Our target was the UPF0235 protein C7449_103407, from Alphaproteobacteria: MPYRRHEDYISLTVRLTPNGGRDAIDGVETDASGDRHLKIRVRAVPEKGQANKALVAVIAKAAGVPKSAVSLVSGETQRKKILRIDGDPEEILKRLGL

The binder was a nanobody, and it began as this sequence: QVQLQESGGGLVQPGGSLRLSCAASGFTLSDHDNFWVRQAPGEGREWVSVIRWAGGSTYYADSVKGRFTIARDNVKNTLYLLMDSLKSDDTAVYYCAANTTDADTGIKYFHWGQGTQVTVSS

In silico complex, binder last:
């Protein structure tokens, strides 16, 4: 699965496509190594943290949490990122359709 | 430039103790939550402990409760992990981390140290 659940947060693996025409969650995908991730597109360009800002907004809205509950654990400059989402894991996963 | 540098790892016998240090530069640790995270060989990362910026409240994973203590020295801008009653299962690379909010974008980013090896063996 593209996530790990903890007591009061989840970690979520995403792949971000910037400059992608719309802000959308495209579903779970399996890469060539067999690892799973949540595929995300954003309109924002990949400059000055704008794509990362759009990613946080898309995820926070979809998960039903404030933006401040979402942080980048790794992958600041990479397409593949790990996010931390603070909150009730059961509710967050339900809202993300995972 | 944000940097975190761990030290204090090493080889210790079961039942022994170690004190890990994490010196921060380029930002103030007490303005952010600070974390210790460990990774054993072939395992995922385990989030061991946090000290919160506001009020300094602490959290510990069940695997280390009662044995490990997180502390912060705000004058030295240094995070500590006191590890007592060490077991072979505590063998791992230990990383310190802090999540900081980027003032321009509002995004929280984790900053990581390089890690320090702790080996508990008889």
């Amino acid at each position: 699965m593209p996530y790990r659940r903890h007591e009061d947060y989840i970690s979520l693996t995403v792949r971000l496509t910037p400059n992608g025409g719309r802000d959308a969650i495209d579903g779970v995908e399996t890469d060539a190594s067999g690892d799973r991730h949540l595929k995300i597109r954003v309109r924002a360009v990949p400059e000055k943290g704008q794509a990362n800002k759009a990613l946080v907004a898309v995820i926070a809205k979809a998960a039903g949490v404030p933006k401040s509950a979402v942080s980048l654990v790794s992958g600041e400059t990479q397409r593949k990122k790990i996010l931390r989402i603070d909150g009730d894991p059961e509710e967050i996963l339900k809202r993300l359709g995972l | 430039q944000v940097q975190l540098q761990e030290s204090g790892g090493g080889l210790v016998q079961p039942g022994g103790s170690l004190r890990l240090s994490c010196a921060a530069s380029g930002f103030t640790l007490s303005d952010h939550d600070n974390f210790w995270v460990r990774q054993a060989p072939g395992e995922g990362r385990e989030w061991v402990s946090v000290i919160r910026w506001a009020g300094g409240s602490t959290y510990y994973a069940d695997s280390v409760k009662g044995r490990f203590t997180i502390a912060r020295d705000n004058v030295k801008n240094t995070l500590y992990l006191l590890m007592d009653s060490l077991k072979s299962d505590d063998t791992a690379v230990y990383y310190c981390a802090a999540n900081t909010t980027d003032a321009d974008t509002g995004i929280k980013y984790f900053h990581w140290g390089q890690g320090t090896q702790v080996t508990v063996s008889s």

The site combined a helical patch of the target, including Asn52, Lys53 and Val56, with a strand running from Val70 to Val73. Around these lay the target's Tyr9, Gly49, Ser68, Glu76 and Arg84. Residues are numbered sequentially along each chain, with no antibody scheme. Every structure and every effect on binding you will meet here came from computation, and none was measured.

The starting nanobody could not be placed on the target with confidence. Round one made the replacement K108S in its third binding loop, CDR3, and gave a predicted loss. A long, positively charged side chain became a short, neutral one, but with neither version reliably placed, there were no contacts to explain the result.

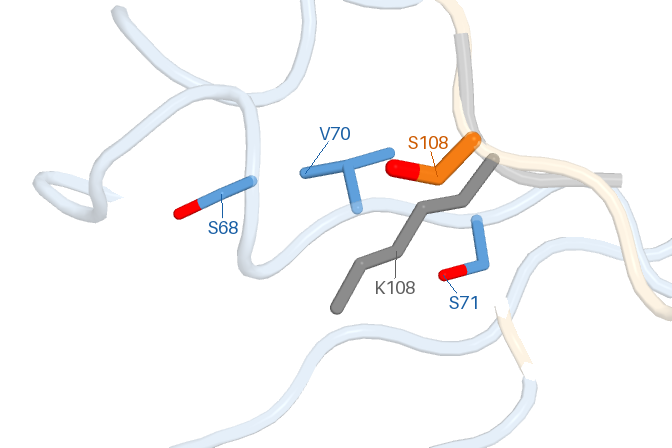
K108S beside target Ser68, Val70 and Ser71, with the old side chain in gray, the new one in orange and the target's residues in blue. Here and below, any dashes link polar atoms that lie close in one sampled model; the text counts only contacts that most of the models share.

Round two tried I107D, one position earlier in the loop, for another predicted loss. Burying a charged aspartate is generally costly, which may have mattered, but the binding geometry was uncertain both before and after.

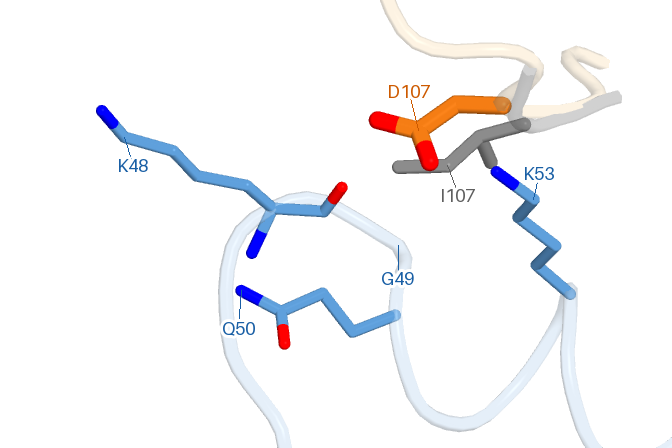
I107D with target Lys48, Gly49, Gln50 and Lys53, the old binder superimposed on the new pose.

In round three, Y109R also brought a predicted loss against the start. An aromatic ring in CDR3 gave way to a flexible, positive side chain, and again there was no trustworthy interface to inspect.

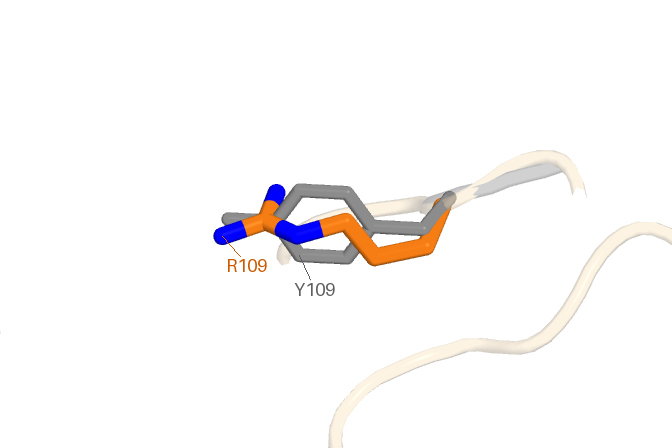
Y109R, with the old binder superimposed on the new pose and no target residue near enough to draw.

A predicted loss followed F110I in round four. This CDR3 position stayed hydrophobic while trading a flat ring for a branched chain, so shape may have counted, although the complex remained too uncertain to say how.

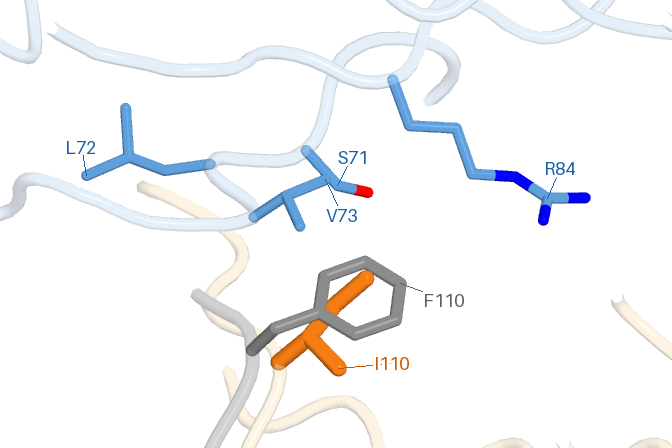
F110I next to target Ser71, Leu72, Val73 and Arg84.

Round five tested Y109W, and the result was a predicted loss. Keeping the binder's position 109 aromatic while enlarging the ring did not settle the nanobody on its target. The starting sequence was still the best design so far.

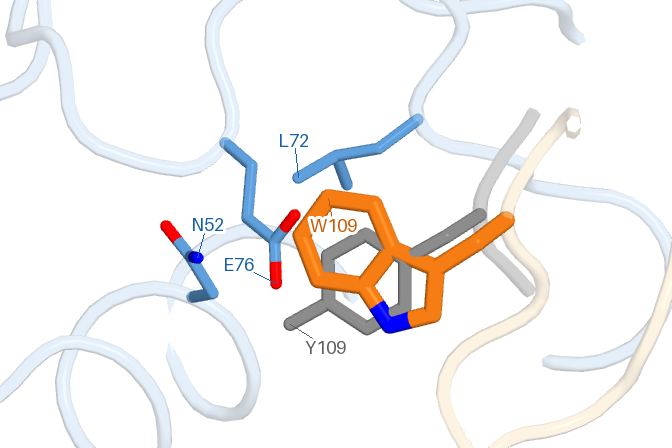
Y109W near target Asn52, Leu72 and Glu76.

Round six, I107V, produced a predicted gain and was carried forward. Now there was a complex we could read. The binder's Val107 rested against the target helix at Asn52, Lys53 and Val56. Beside it, the binder's Lys108 and Phe110 formed main-chain hydrogen bonds with the backbone of target Leu72, much as neighbouring strands do in a sheet. Valine is isoleucine with one carbon fewer. Since it outranked isoleucine, which had outranked aspartate, a reasonable inference is that this spot suited a compact, nonpolar side chain.

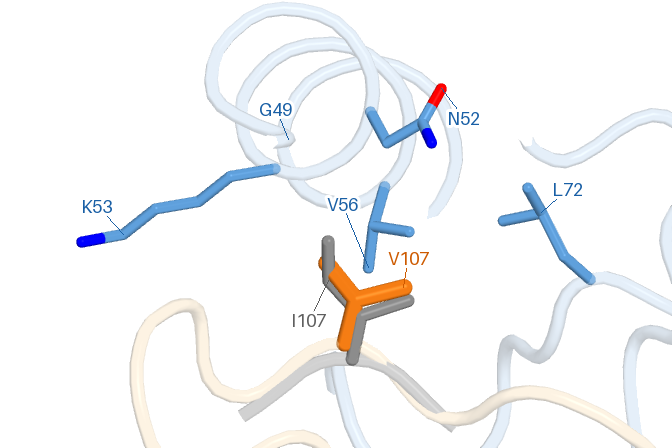
I107V among target Gly49, Asn52, Lys53, Val56 and Leu72.

Round seven paired K108H with F110H, and the predicted loss was large. Beyond their backbone pairing, the binder's Lys108 had hydrogen-bonded to the main chain of target Ser68 and leaned on Ser71, while its Phe110 had covered target Ser71, Val73 and Arg84. With the histidines in place, no dependable arrangement emerged. Histidine is shorter than lysine and more polar than phenylalanine, so either replacement could have been responsible.

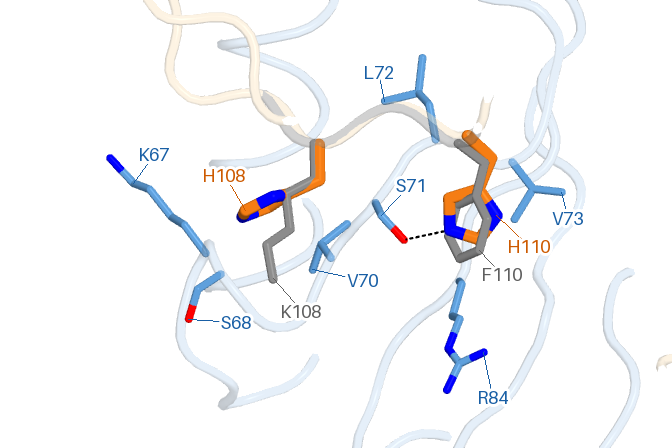
K108H and F110H with target Lys67, Ser68, Val70 to Val73, and Arg84.

Next, in round eight, T100I gave a predicted gain. Neither threonine nor isoleucine at this CDR3 position kept up any contact with the target, but the neighbouring binder residue, Asn99, acquired a hydrogen bond to target Ser71. The effect may therefore have been indirect, with the more hydrophobic side chain altering how the loop sat. Ile100 joined Val107 in the best design so far.

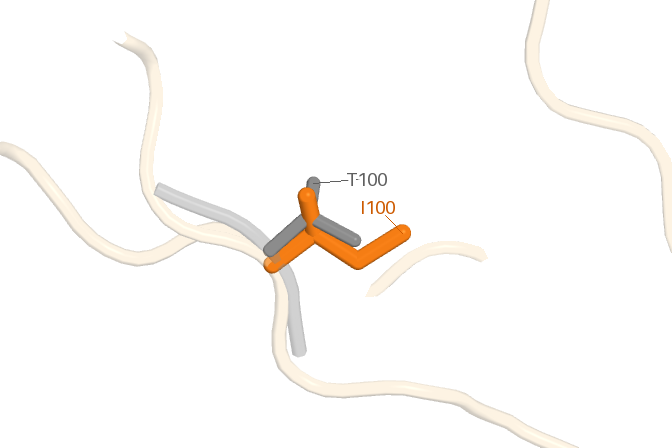
T100I, with no target residue close enough to be shown.

Round nine introduced T105Y in CDR3, at a predicted loss. The binder's threonine had touched target Gly49. Tyrosine kept that contact, reached Gln50 and Lys53, and hydrogen-bonded to the target's Glu47. Meanwhile, however, the binder's Val107 came away from target Val56. Perhaps the bulky ring shifted the loop and cost more in nonpolar packing than it added. Notice that extra contacts at the replaced residue were no guarantee of a better design.

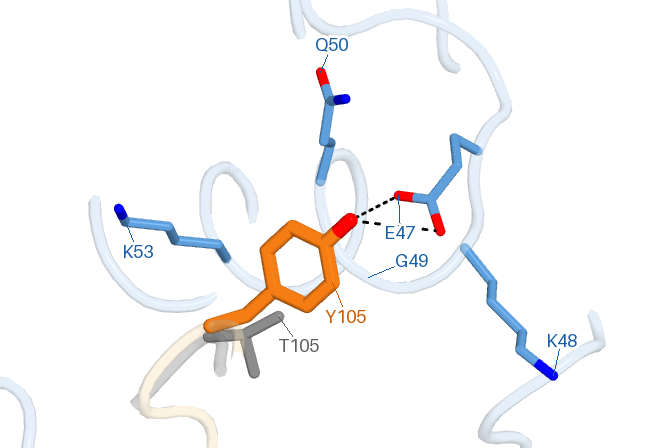
T105Y alongside target Glu47, Lys48, Gly49, Gln50 and Lys53.

With F110M, round ten gave a large predicted loss. The binder's phenylalanine had lain across target Ser71, Val73 and Arg84, whereas the methionine variant could not be positioned reliably. A rigid aromatic face can pack against both a valine and an arginine. Isoleucine had also fallen short here, which suggests that the ring's shape mattered beyond simple hydrophobicity.

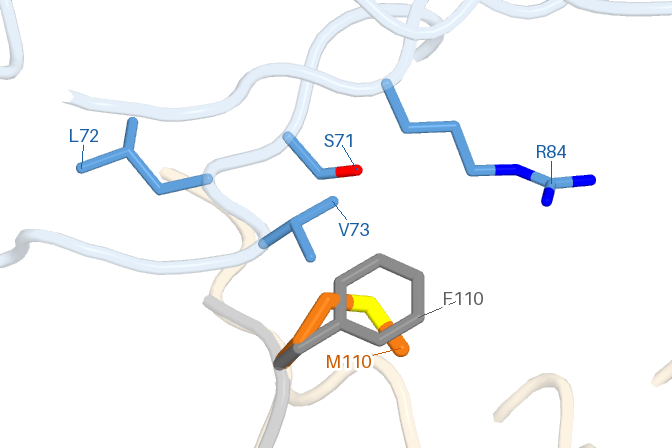
F110M overlaid on the earlier design's pose, with target Ser71, Leu72, Val73 and Arg84.

Round eleven moved to CDR2 with R52D, and it too ended in a large predicted loss. The binder's Arg52 had been close to the target's Arg84, so you might have expected a negative charge to turn repulsion into attraction. Instead, the model no longer offered a convincing complex. The contacts did not explain this, though the arginine may have had a structural role within the nanobody.

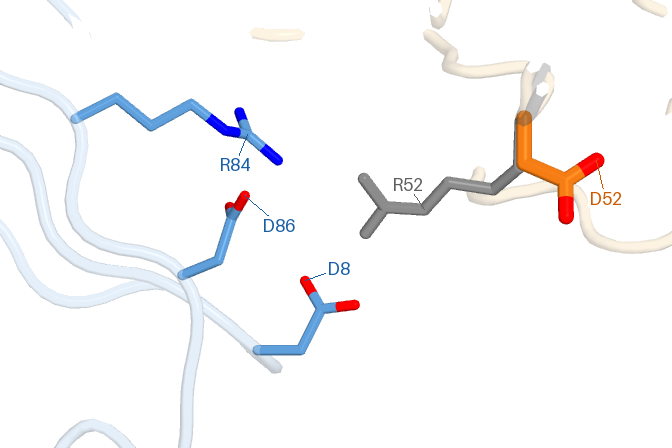
R52D overlaid on the earlier design's pose, with target Asp8, Arg84 and Asp86.

Round twelve repeated K108S, now on the design carrying Val107 and Ile100, and this time the predicted loss was large. The binder's lysine had stretched along target Ser68 and Ser71, hydrogen-bonding to the Ser68 backbone. After the replacement, the nanobody's placement became uncertain. Serine could in principle keep the main-chain pairing with target Leu72, so the likely problem was the missing reach or charge of the side chain.

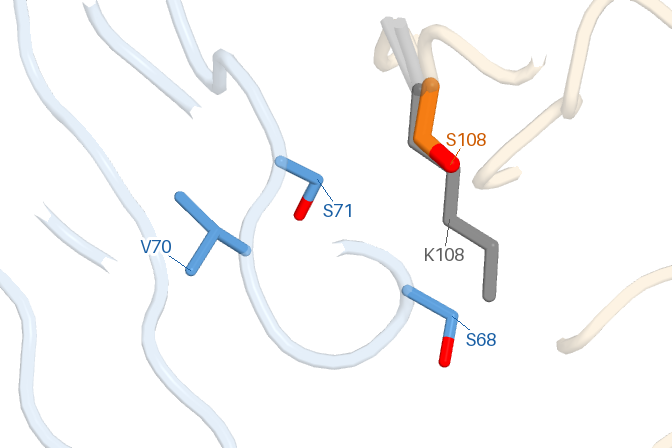
K108S overlaid on the earlier design's pose, with target Ser68, Val70 and Ser71.

Round thirteen combined F35Y in CDR1 with N99L in CDR3 for a predicted gain, and both were kept. The binder's Phe35 had grazed target Arg84, while Tyr35 made no lasting contact. Its Leu99 only brushed target Ser71, giving up the asparagine's hydrogen bond. Elsewhere, the binder's framework residue Trp47 gained a hydrogen bond to target Tyr9. Repacking within the nanobody is one possible explanation, but neither replacement can take the credit alone.

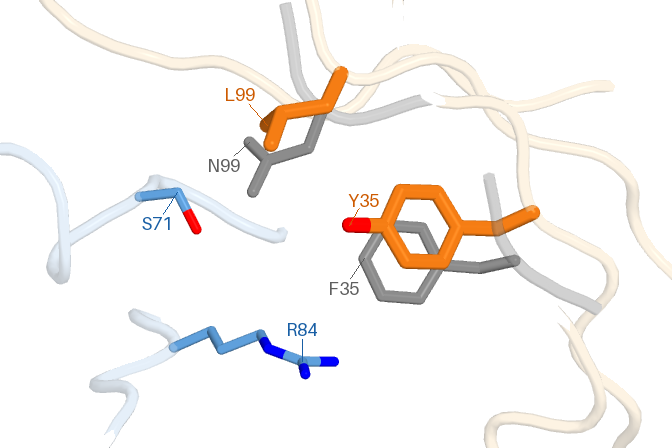
N99L and F35Y with target Ser71 and Arg84.

A predicted gain came from Y109I in round fourteen, making this the best design so far. The binder's tyrosine had hydrogen-bonded to target Asn52 and sat against Leu72 and Glu76. Isoleucine retained the packing without that bond, and the bond from binder Trp47 to target Tyr9 disappeared too. Since arginine and tryptophan had both ranked below tyrosine, the surface at target Leu72 seemed to prefer a hydrophobic partner of modest size.

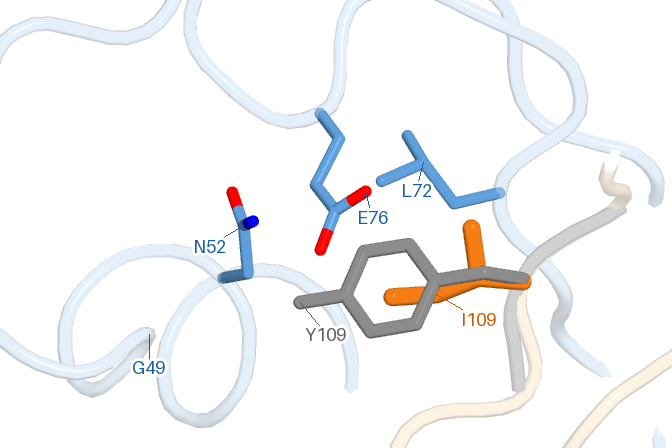
Y109I surrounded by target Gly49, Asn52, Leu72 and Glu76.

In round fifteen, I109N together with F110W led to a large predicted loss. The binder's Ile109 had been in contact with target Leu72 and Glu76, and its Phe110 with target Ser71, Val73 and Arg84. The variant had no well-defined position. Asparagine may have been too polar, tryptophan too large, or both, and this round could not separate them.

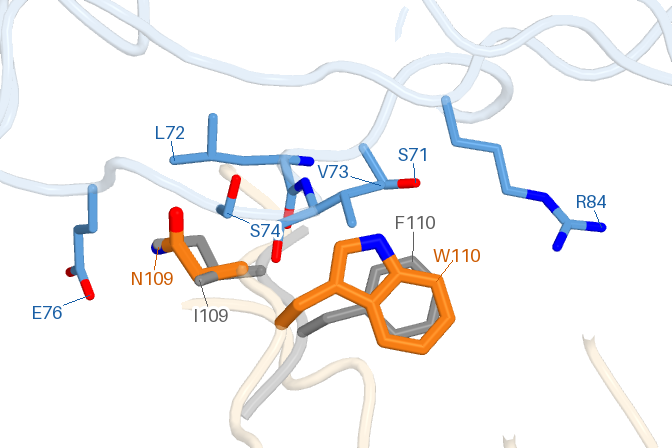
F110W and I109N overlaid on the earlier design's pose, with target Ser71 to Ser74, Glu76 and Arg84.

Round sixteen made the replacement L99S, which brought a large predicted loss. The binder's leucine had made only glancing contact with target Ser71, and serine made none that persisted. So small a difference hardly accounted for the outcome. Leucine may instead have supported CDR3 from within, in a way that a small polar residue could not.

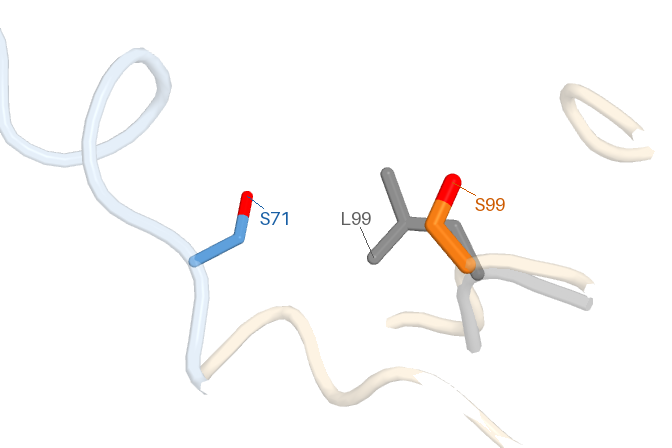
L99S near target Ser71.

The best design overall was therefore the one from round fourteen. It carried F35Y, N99L, T100I, I107V and Y109I, with a confidently modelled interface and a large predicted gain over the start.

Here is its sequence: QVQLQESGGGLVQPGGSLRLSCAASGFTLSDHDNYWVRQAPGEGREWVSVIRWAGGSTYYADSVKGRFTIARDNVKNTLYLLMDSLKSDDTAVYYCAALITDADTGVKIFHWGQGTQVTVSS

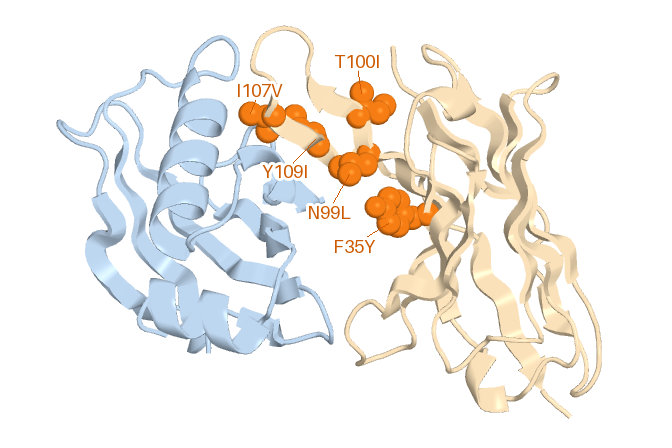
The whole final complex, with the target in pale blue, the binder in pale orange and the side chains that differ from the start as orange spheres.

So what did this target want from a binder? The predictions favored a CDR3 stretch, positions 107 to 110, whose backbone paired with target Leu72. Along it they preferred a small, nonpolar valine at 107 against the helix, a long lysine at 108 reaching target Ser68, an aliphatic isoleucine at 109 on target Leu72, and a phenylalanine ring at 110 over target Ser71, Val73 and Arg84. At the edges, the binder's Thr105 met target Gly49 and Lys53. Its framework residues Trp47 and Trp112, which were never varied, lay against target Val73, with Trp112 also hydrogen-bonding to that residue's backbone.

Behind the interface, the predictions favored hydrophobic residues at binder positions 99 and 100, even with little or no target contact. They went against aspartate at 107, serine at 108, arginine or tryptophan at 109, and isoleucine or methionine in place of the ring at 110. They also disfavored two changes that looked attractive locally: a bulky tyrosine reaching for more contacts at 105, and a reversal of the charge on the binder's Arg52.